Interviewer: The target is an XRE family transcriptional regulator from Gammaproteobacteria: MKTNDESPFPKRLKEARKAKGLSQKQLGILAGMDQFAASARMNQYEKGVHSPDFKTVKALADILEVPTAYLYCVEDELANKILNFMN

The starting antibody Fv, numbered sequentially along each chain, is: VH: QVQLVQSGAEVKKPGASVKVSCKASGYTFDNYFINWMRQAPGQGLEWMGWIYSKNGVAKYADKFQGRVTFTLDTSISTAYMELSRLRSDDTAVYYCARGGRRGISYFAYWGQGTLVTVSS VL: DVVMTQSPLSLPVTLGQPASISCRSSQSLQHILAPNNLHWYLQKPGQSPQLLIYKVSNRASGVPDRFSGSGSGTDFTLKISRVEAEDVGVYYCMQALIMSHTFGQGTKLEIK

The predicted pose of the binder on its target:
Amino acid sequence: MKTNDESPFPKRLKEARKAKGLSQKQLGILAGMDQFAASARMNQYEKGVHSPDFKTVKALADILEVPTAYLYCVEDELANKILNFMN
Amino acid sequence: QVQLVQSGAEVKKPGASVKVSCKASGYTFDNYFINWMRQAPGQGLEWMGWIYSKNGVAKYADKFQGRVTFTLDTSISTAYMELSRLRSDDTAVYYCARGGRRGISYFAYWGQGTLVTVSS
Amino acid sequence: DVVMTQSPLSLPVTLGQPASISCRSSQSLQHILAPNNLHWYLQKPGQSPQLLIYKVSNRASGVPDRFSGSGSGTDFTLKISRVEAEDVGVYYCMQALIMSHTFGQGTKLEIK
């Protein structure tokens, strides 16, 4: 569940995952999560129920090929500029 | 520096299996994806799938799902592709290639290729 | 499934003349989270494919500046400003939009 005044991380994570064609389980396992926990942990991150630590965020960003700043950027236009800057 | 060295040519009969190795050197093996392609004589390149060297998670192209298996031996920085229930139209040169760092967008480094001939 | 269509499939060129190869995708490759996922490879006679251009327009290491790539969306072009003998081979475009790659059919460049 996302809130309007909360972190953009769940939204940004979900969008980036879908752009790579990865399931929540696939992304979690690629990022180093245990195969039996990956789906549940990723779902919690995308629902905003739980936040990953920075080590996990770096792993997710590397697999998704997005800057870590993108994942935390509230402003949609700035987030797009961050993506374009890296390209 | 970066090198992918594949096992030698193989001749197989229909119905058999083949296992091609791809030994990597010159980089940190577990930070990259290994992709597998093949090329039938006189034909174009065909993507078969990838395996992530860090943990062995794999994705297979739909055409090969159920017949191909990718595996790793990380102690010797080697990836394997095994194709089962071979048919004559599986005759091809098989390539491994390293994807981008932790991404799999493009293939900067390729193995030399392994000719697999399937004939009765 | 994203289908990649190259034209021409056979490209005879006189040494020193320009060459142009087109690649069209069945779906747009433009995505804000995964932009420019179109790459070019050259397979010289008897060799493995080698990366030529990545992300539409970036030359791989060691690739001469006579090679250039452009395009967006569904239409992409590889250009060679002056063809040299070493440019002979088969050129492939490849899409990588959804971690499920597809190559074009290939364009065979030959010196006539």
């Amino acid at each position: 569940m996302k809130t309007n005044d909360e972190s953009p991380f769940p939204k940004r994570l979900k969008e980036a995952r879908k752009a790579k064609g990865l399931s929540q389980k696939q992304l979690g396992i690629l990022a180093g999560m245990d195969q039996f926990a990956a789906s549940a942990r990723m779902n919690q991150y995308e629902k905003g129920v739980h936040s990953p630590d920075f080590k996990t965020v770096k792993a997710l960003a590397d697999i998704l090929e997005v800057p870590t700043a993108y994942l935390y950027c509230v402003e949609d236009e700035l987030a797009n500029k961050i993506l374009n800057f890296m390209n | 520096q970066v090198q992918l060295v594949q096992s030698g040519a193989e001749v197989k009969k229909p119905g058999a299996s083949v296992k091609v190795s791809c030994k990597a050197s010159g980089y940190t093996f577990d930070n990259y994806f290994i992709n597998w392609m093949r090329q039938a004589p006189g034909q174009g390149l065909e993507w078969m799938g990838w395996i992530y060297s860090k943990n062995g998670v794999a994705k297979y192209a739909d055409k090969f799902q159920g017949r191909v298996t990718f595996t790793l031996d990380t102690s010797i920085s080697t990836a394997y592709m095994e194709l089962s229930r071979l048919r004559s139209d599986d005759t091809a040169v098989y390539y491994c290639a390293r994807g981008g760092r932790r991404g799999i967008s493009y293939f900067a480094y390729w193995g030399q290729g392994t000719l697999v001939t399937v004939s009765s | 499934d994203v289908v990649m269509t190259q034209s021409p499939l056979s490209l005879p060129v006189t040494l020193g003349q320009p060459a142009s190869i087109s690649c069209r995708s069945s779906q747009s490759l433009q995505h804000i989270l995964a932009p420019n996922n179109l790459h070019w490879y050259l397979q010289k006679p008897g060799q493995s494919p080698q990366l030529l251009i990545y992300k539409v327009s970036n030359r791989a290491s060691g690739v001469p500046d006579r090679f250039s790539g452009s395009g967006s969306g569904t239409d992409f072009t590889l250009k060679i400003s002056r063809v040299e003998a070493e440019d002979v081979g088969v050129y492939y475009c490849m899409q990588a939009l959804i971690m499920s790659h597809t190559f074009g059919q290939g364009t065979k460049l030959e010196i006539k």

All structures and outcomes here are computed, and none is confirmed by experiment.

What happens with VH N55T, VH R102V and VL H31G?

Designer: This candidate is a poorer predicted binder, so the starting design remains the parent. In the parent, VH N55 hydrogen-bonds to the backbone of target I29, VH R102 forms a salt bridge with target D62, and VL H31 rests against target A19. The candidate cannot be placed reliably on the target, so its contacts offer no explanation.

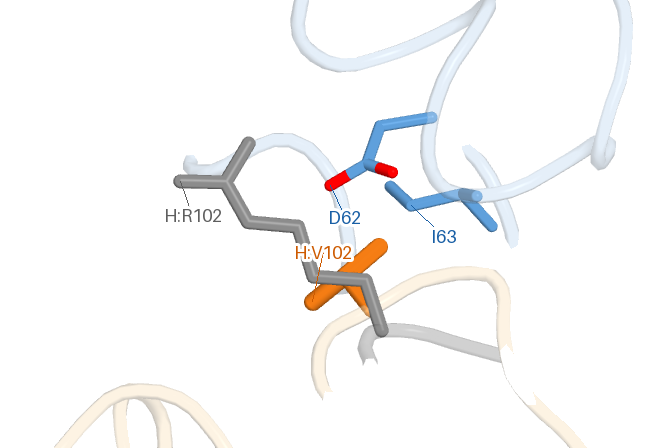
VH R102V near target D62 and I63, with the old side chain gray, the new one orange and target residues blue. The close-ups each come from a single predicted structure, whose polar contacts are dashed; the discussion ignores those that don't recur across predictions.

Interviewer: How about VL L33I, A34Y and V56I?

Designer: Predicted affinity is higher, and this becomes the parent. VL A34 has no steady contact, whereas the tyrosine lies against target A19, K20, L64 and V66 and hydrogen-bonds to the L64 backbone. VL I33 keeps the leucine's contacts except target A19, VL I56 makes none, and VH F33 gains target I63. The tyrosine plausibly contributes most, pairing a ring for nonpolar surface with a hydroxyl for the backbone, but it is not tested alone.

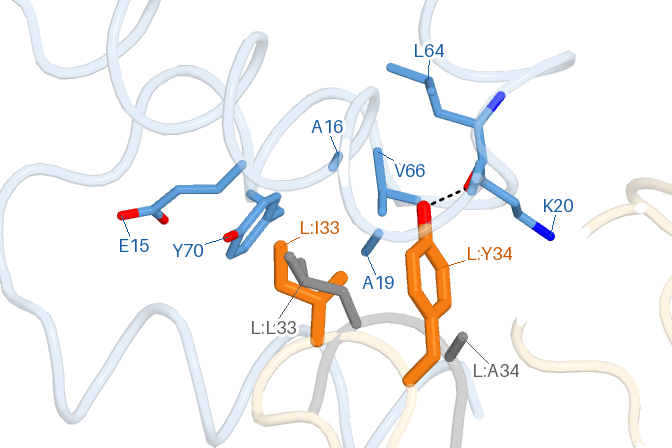
VL L33I and A34Y with target E15, A16, A19, K20, L64, V66 and Y70.

Interviewer: And VH V57L by itself?

Designer: It is expected to enhance affinity and is carried forward. Leucine keeps the valine's contacts with target I29 and L30 and extends to Q26. Elsewhere, VL I98 gains target G21, while VH N55 loses a hydrogen bond to the backbone of target L30. The longer side chain seems to cover this patch better.

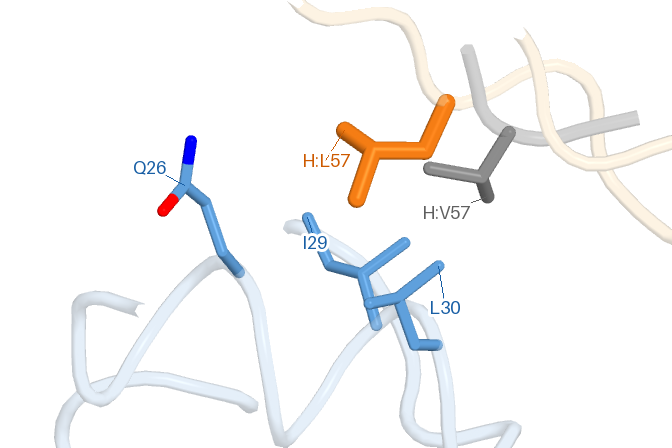
VH V57L with target Q26, I29 and L30.

Interviewer: What if VH N55T and R102V return, now with VH I104S?

Designer: The candidate comes out ahead in the prediction and becomes the parent. VH T55 trades a hydrogen bond for packing against target I29 and L30. VH V102 gives up the salt bridge and its contact with target E65 but still touches D62. VH S104, like the isoleucine, only grazes target E65. Meanwhile, the VH G103 backbone gains hydrogen bonds to target K20 and the D62 backbone, and VL K55 pairs with target E65. Smaller side chains may let the CDR-H3 backbone settle closer.

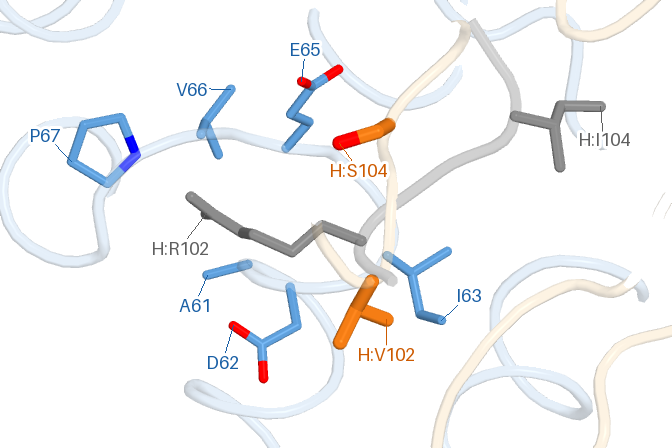
VH R102V and I104S beside target A61, D62, I63, E65, V66 and P67.

Interviewer: What about VH F33V with VL I32V and P35A?

Designer: Predicted affinity is lower, so the parent stays. VH F33 sits against target L30 and I63, whereas valine hardly reaches L30, and VH W50 and T55 lose that leucine too. VL A35 drops the proline's contact with target N87, and VL position 32 remains marginal. Some new contacts form elsewhere, but I suspect they cannot replace an aromatic ring on this hydrophobic patch.

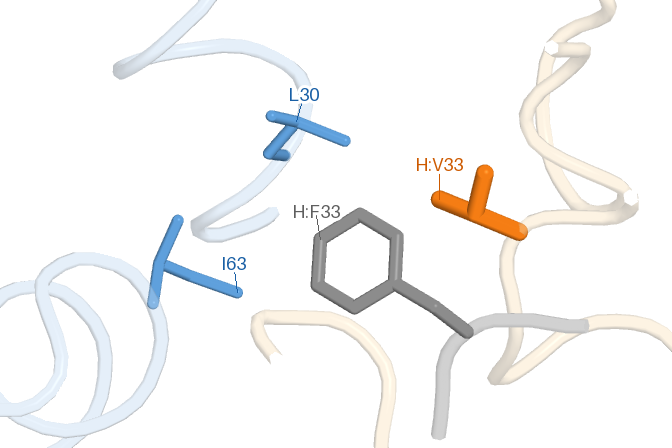
VH F33V with target L30 and I63.

Interviewer: How do VL I32P and H101Y fare?

Designer: They give a better predicted binder, and both are kept. Their own contacts do not explain it: VL P32 only brushes target L83, much as isoleucine does, and neither residue at VL 101 has a steady contact. VH R101 gains a salt bridge with target E65, while VL I98 loses target K20. An indirect effect on loop shape is possible.

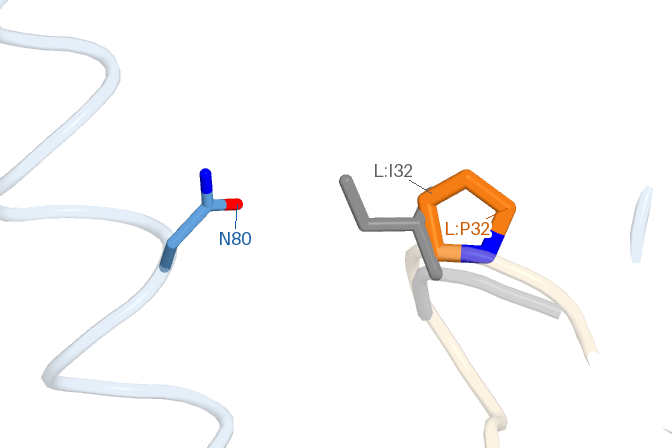
VL I32P near target N80.

Interviewer: And VH N31D with VL H31G?

Designer: Predicted affinity is about the same, and the parent is retained. VH position 31 has no steady contact either way. VL G31 loses the histidine's contact with target A19, which VL I33 picks up in place of target A16, and VL Y34 loses some packing. The histidine appears dispensable in this setting.

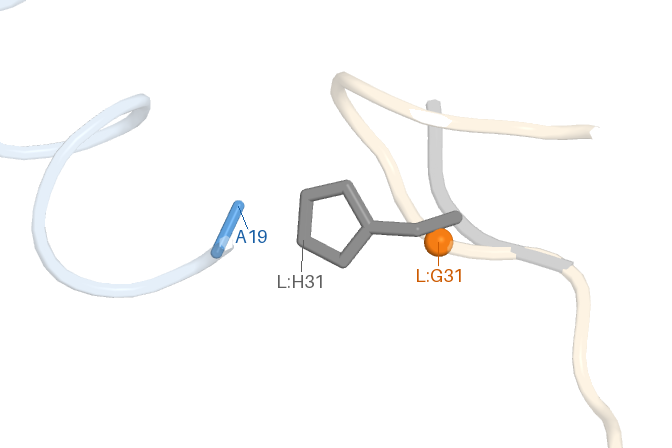
VL H31G beside target A19.

Interviewer: What do VH Y52A, VL H31Y and VL I98T do?

Designer: Together they are expected to reduce affinity, and none is kept. VL Y31 and T98 preserve the contacts with target A19 and G21, respectively. VH Y52, however, covers target L30 and I63, while alanine scarcely meets L30. VH W50 also loses target L30, VH L57 loses target I29, and the VH R101 salt bridge goes. The missing VH ring is the likeliest cause.

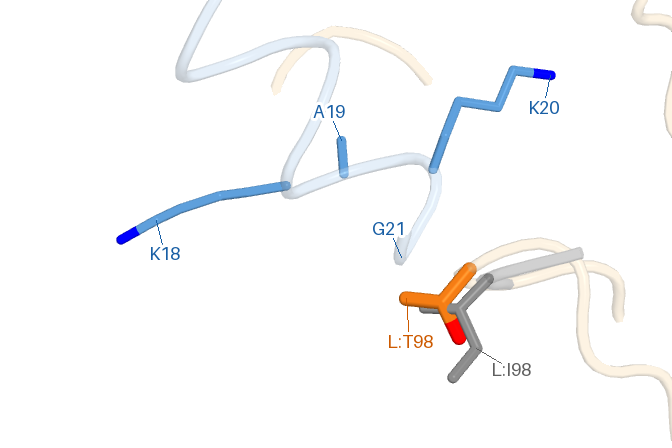
VL I98T with target K18, A19, K20 and G21.

Interviewer: Suppose the changes are VH L57I, VH S104A and VL L97W.

Designer: That candidate comes out behind in the prediction and is set aside. VH I57, branched near the backbone like the original valine, touches target I29 and L30 but misses Q26. In this parent VH S104 hydrogen-bonds to target E65, which alanine's side chain cannot do. VL W97 loses the leucine's faint contact with target A19. Any of these losses could contribute.

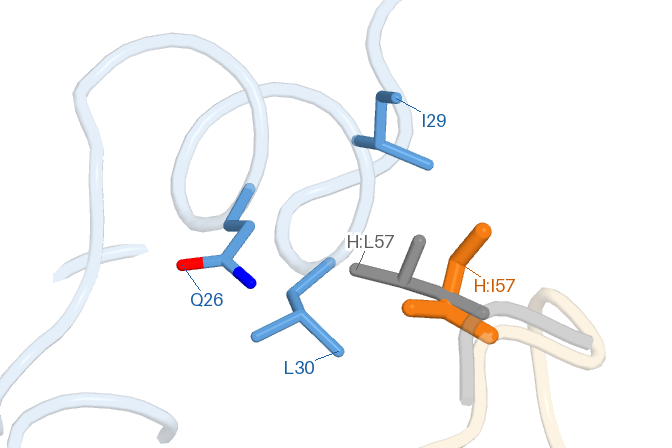
VH L57I with target Q26, I29 and L30.

Interviewer: What does VL P35K do alone?

Designer: It leaves predicted affinity essentially unchanged and is not adopted. Proline skims target N87, while lysine hydrogen-bonds to target N80 and N84. Those bonds may only repay the cost of displacing water and fixing a flexible side chain.

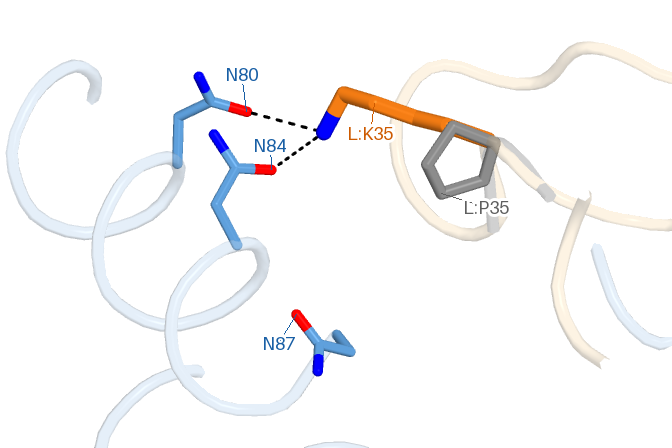
VL P35K with target N80, N84 and N87.

Interviewer: And VH R101K with VL L97I and M99D?

Designer: This is expected to be a weaker binder, so the parent stands. VH K101 keeps the positive charge but loses the salt bridge to target E65, and VL I97 loses a light touch on target A19. VL M99 lies along target K20 and L22, whereas aspartate only grazes K20 and G21. A short, charged side chain probably suits that nonpolar contact poorly, even with a lysine nearby.

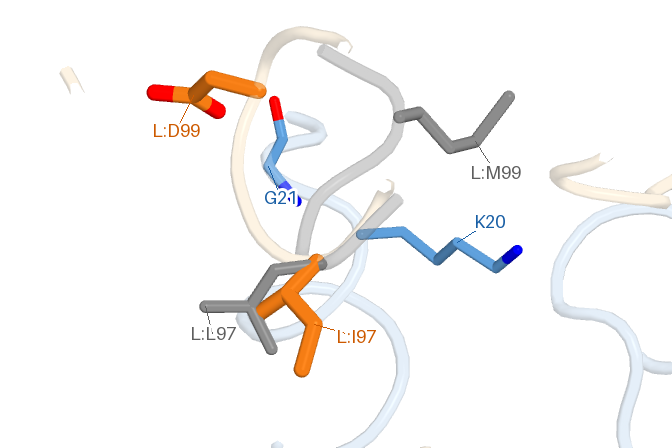
VL M99D and L97I near target K20 and G21, with the parent laid onto the candidate's pose.

Interviewer: What about VH F33L, VH Y52A and VL M99G?

Designer: Predicted affinity is far lower, and the changes are dropped. The two VH rings on target L30 and I63 give way to a leucine with no steady contact and an alanine that hardly reaches L30. VH W50 shifts from target L30 to L22. VL G99 has no side chain to replace methionine against target K20 and L22. Stripping two patches at once may explain the size of the loss.

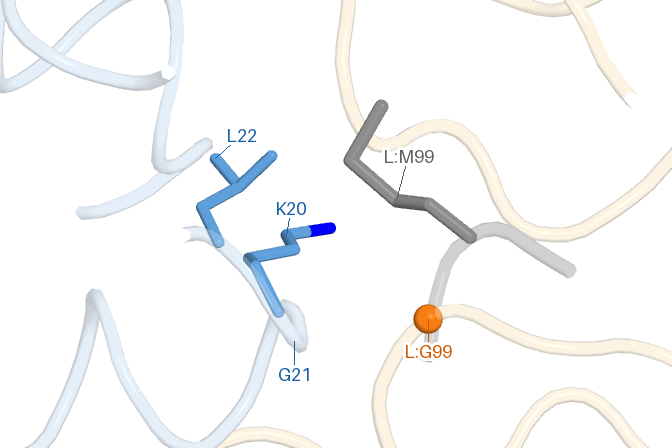
VL M99G with target K20, G21 and L22.

Interviewer: How does VL S100P compare?

Designer: It comes out roughly level in the prediction, so the parent stays. Neither residue touches the target steadily. Elsewhere, VH W50 gains target L22 and VH K59 bonds to the backbone of target G21, while the VH R101 salt bridge and some CDR-L3 packing disappear. These shifts may cancel.

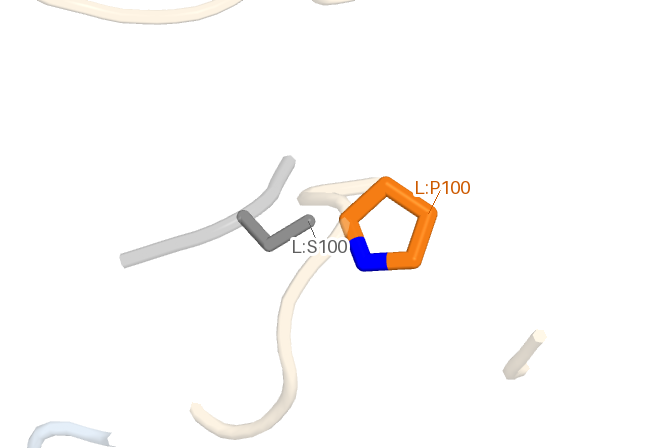
VL S100P, with no target residue close enough to be drawn.

Interviewer: What happens with VH G103M and VL Y34I?

Designer: The candidate is a much poorer predicted binder and is not kept. VL I34 retains target A19 and K20 but loses L64, V66 and the backbone hydrogen bond. VH M103 touches target D62, I63 and E65, yet lacks the glycine's backbone bond to target K20. Both salt bridges to target E65 vanish too. The added bulk seems a poor trade for these polar links, though the two changes cannot be separated.

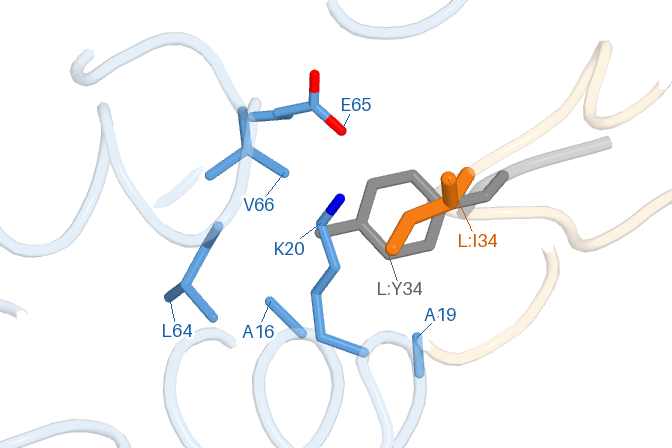
VL Y34I with target A16, A19, K20, L64, E65 and V66.

Interviewer: And VH L57W with VL Y34F and M99D?

Designer: They are expected to reduce affinity sharply, and the parent remains. No reliable bound arrangement emerges, so I can reason only from the parent. Phenylalanine lacks the hydroxyl to bond with target L64, tryptophan may crowd target Q26, I29 and L30, and aspartate again replaces the methionine beside target L22. Their individual shares are unknown.

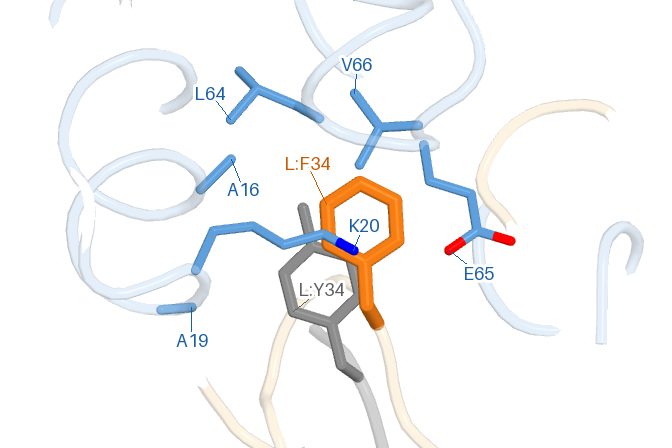
VL Y34F with target A16, A19, K20, L64, E65 and V66, the candidate laid onto the parent's pose.

Interviewer: What about VH S105F and VL I33F?

Designer: This pair comes out far behind in the prediction and is discarded. VH F105 rests against target K20 but loses the serine's hydrogen bond to it. VL F33 keeps target E15, A16 and L83 and adds A19, V66 and Y70, while its neighbour VL Y34 loses packing against target L64 and V66. The VH R101 salt bridge also goes. The new VL ring may compete with the tyrosine for space, so touching more residues need not help.

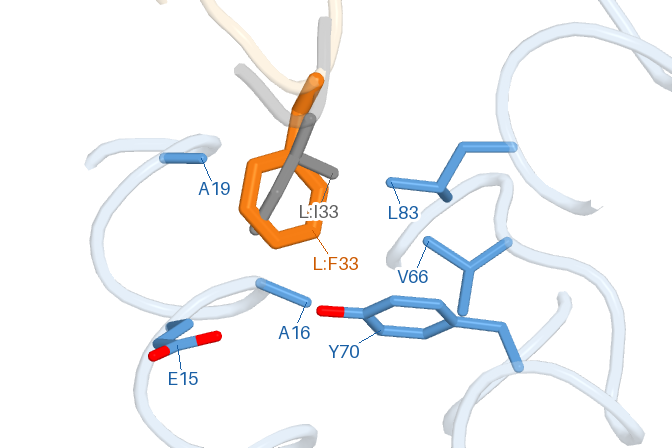
VL I33F with target E15, A16, A19, V66, Y70 and L83.

Interviewer: Which design is best overall?

Designer: The current parent, carrying VH N55T, V57L, R102V and I104S with VL I32P, L33I, A34Y, V56I and H101Y. It is expected to be a far stronger binder than the start, with moderate confidence in its modelled interface. Its sequence is: VH: QVQLVQSGAEVKKPGASVKVSCKASGYTFDNYFINWMRQAPGQGLEWMGWIYSKTGLAKYADKFQGRVTFTLDTSISTAYMELSRLRSDDTAVYYCARGGRVGSSYFAYWGQGTLVTVSS VL: DVVMTQSPLSLPVTLGQPASISCRSSQSLQHPIYPNNLHWYLQKPGQSPQLLIYKISNRASGVPDRFSGSGSGTDFTLKISRVEAEDVGVYYCMQALIMSYTFGQGTKLEIK

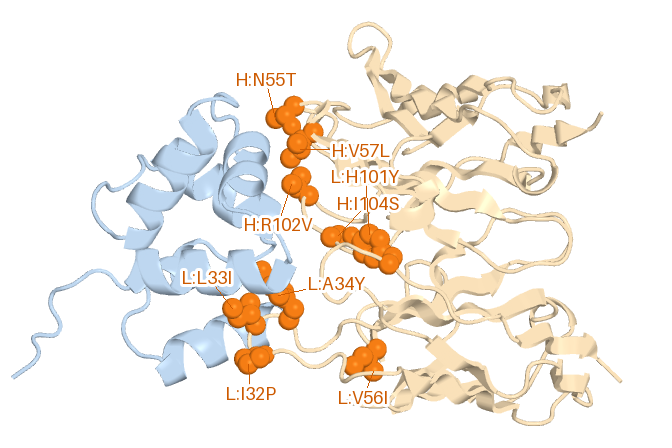
The whole final complex, with the target pale blue, the binder pale orange and side chains that differ from the start as orange spheres.

Interviewer: So what does this target want from a binder?

Designer: The predictions favor hydrophobic cover over target I29, L30 and I63, from aromatic VH F33, W50 and Y52 alongside VH T55 and a leucine at VH 57 that also reaches target Q26. They favor tyrosine at VL 34, spanning target A19, K20, L64 and V66 and bonding to the backbone, with a moderately sized aliphatic neighbour at VL 33. At VL 99 they favor a long nonpolar side chain against target K20 and L22.

Around target K20, D62 and E65, they favor compact residues: VH V102 for packing and VH G103, S104 and S105 for hydrogen bonds, with positive VH R101 and VL K55 pairing with target E65.

Most changes come in groups, so these preferences are largely inferred. The predictions argue against shrinking the VH aromatics, replacing VL Y34, putting aspartate or glycine at VL 99, or adding bulk at VH 103, VH 105 or VL 33.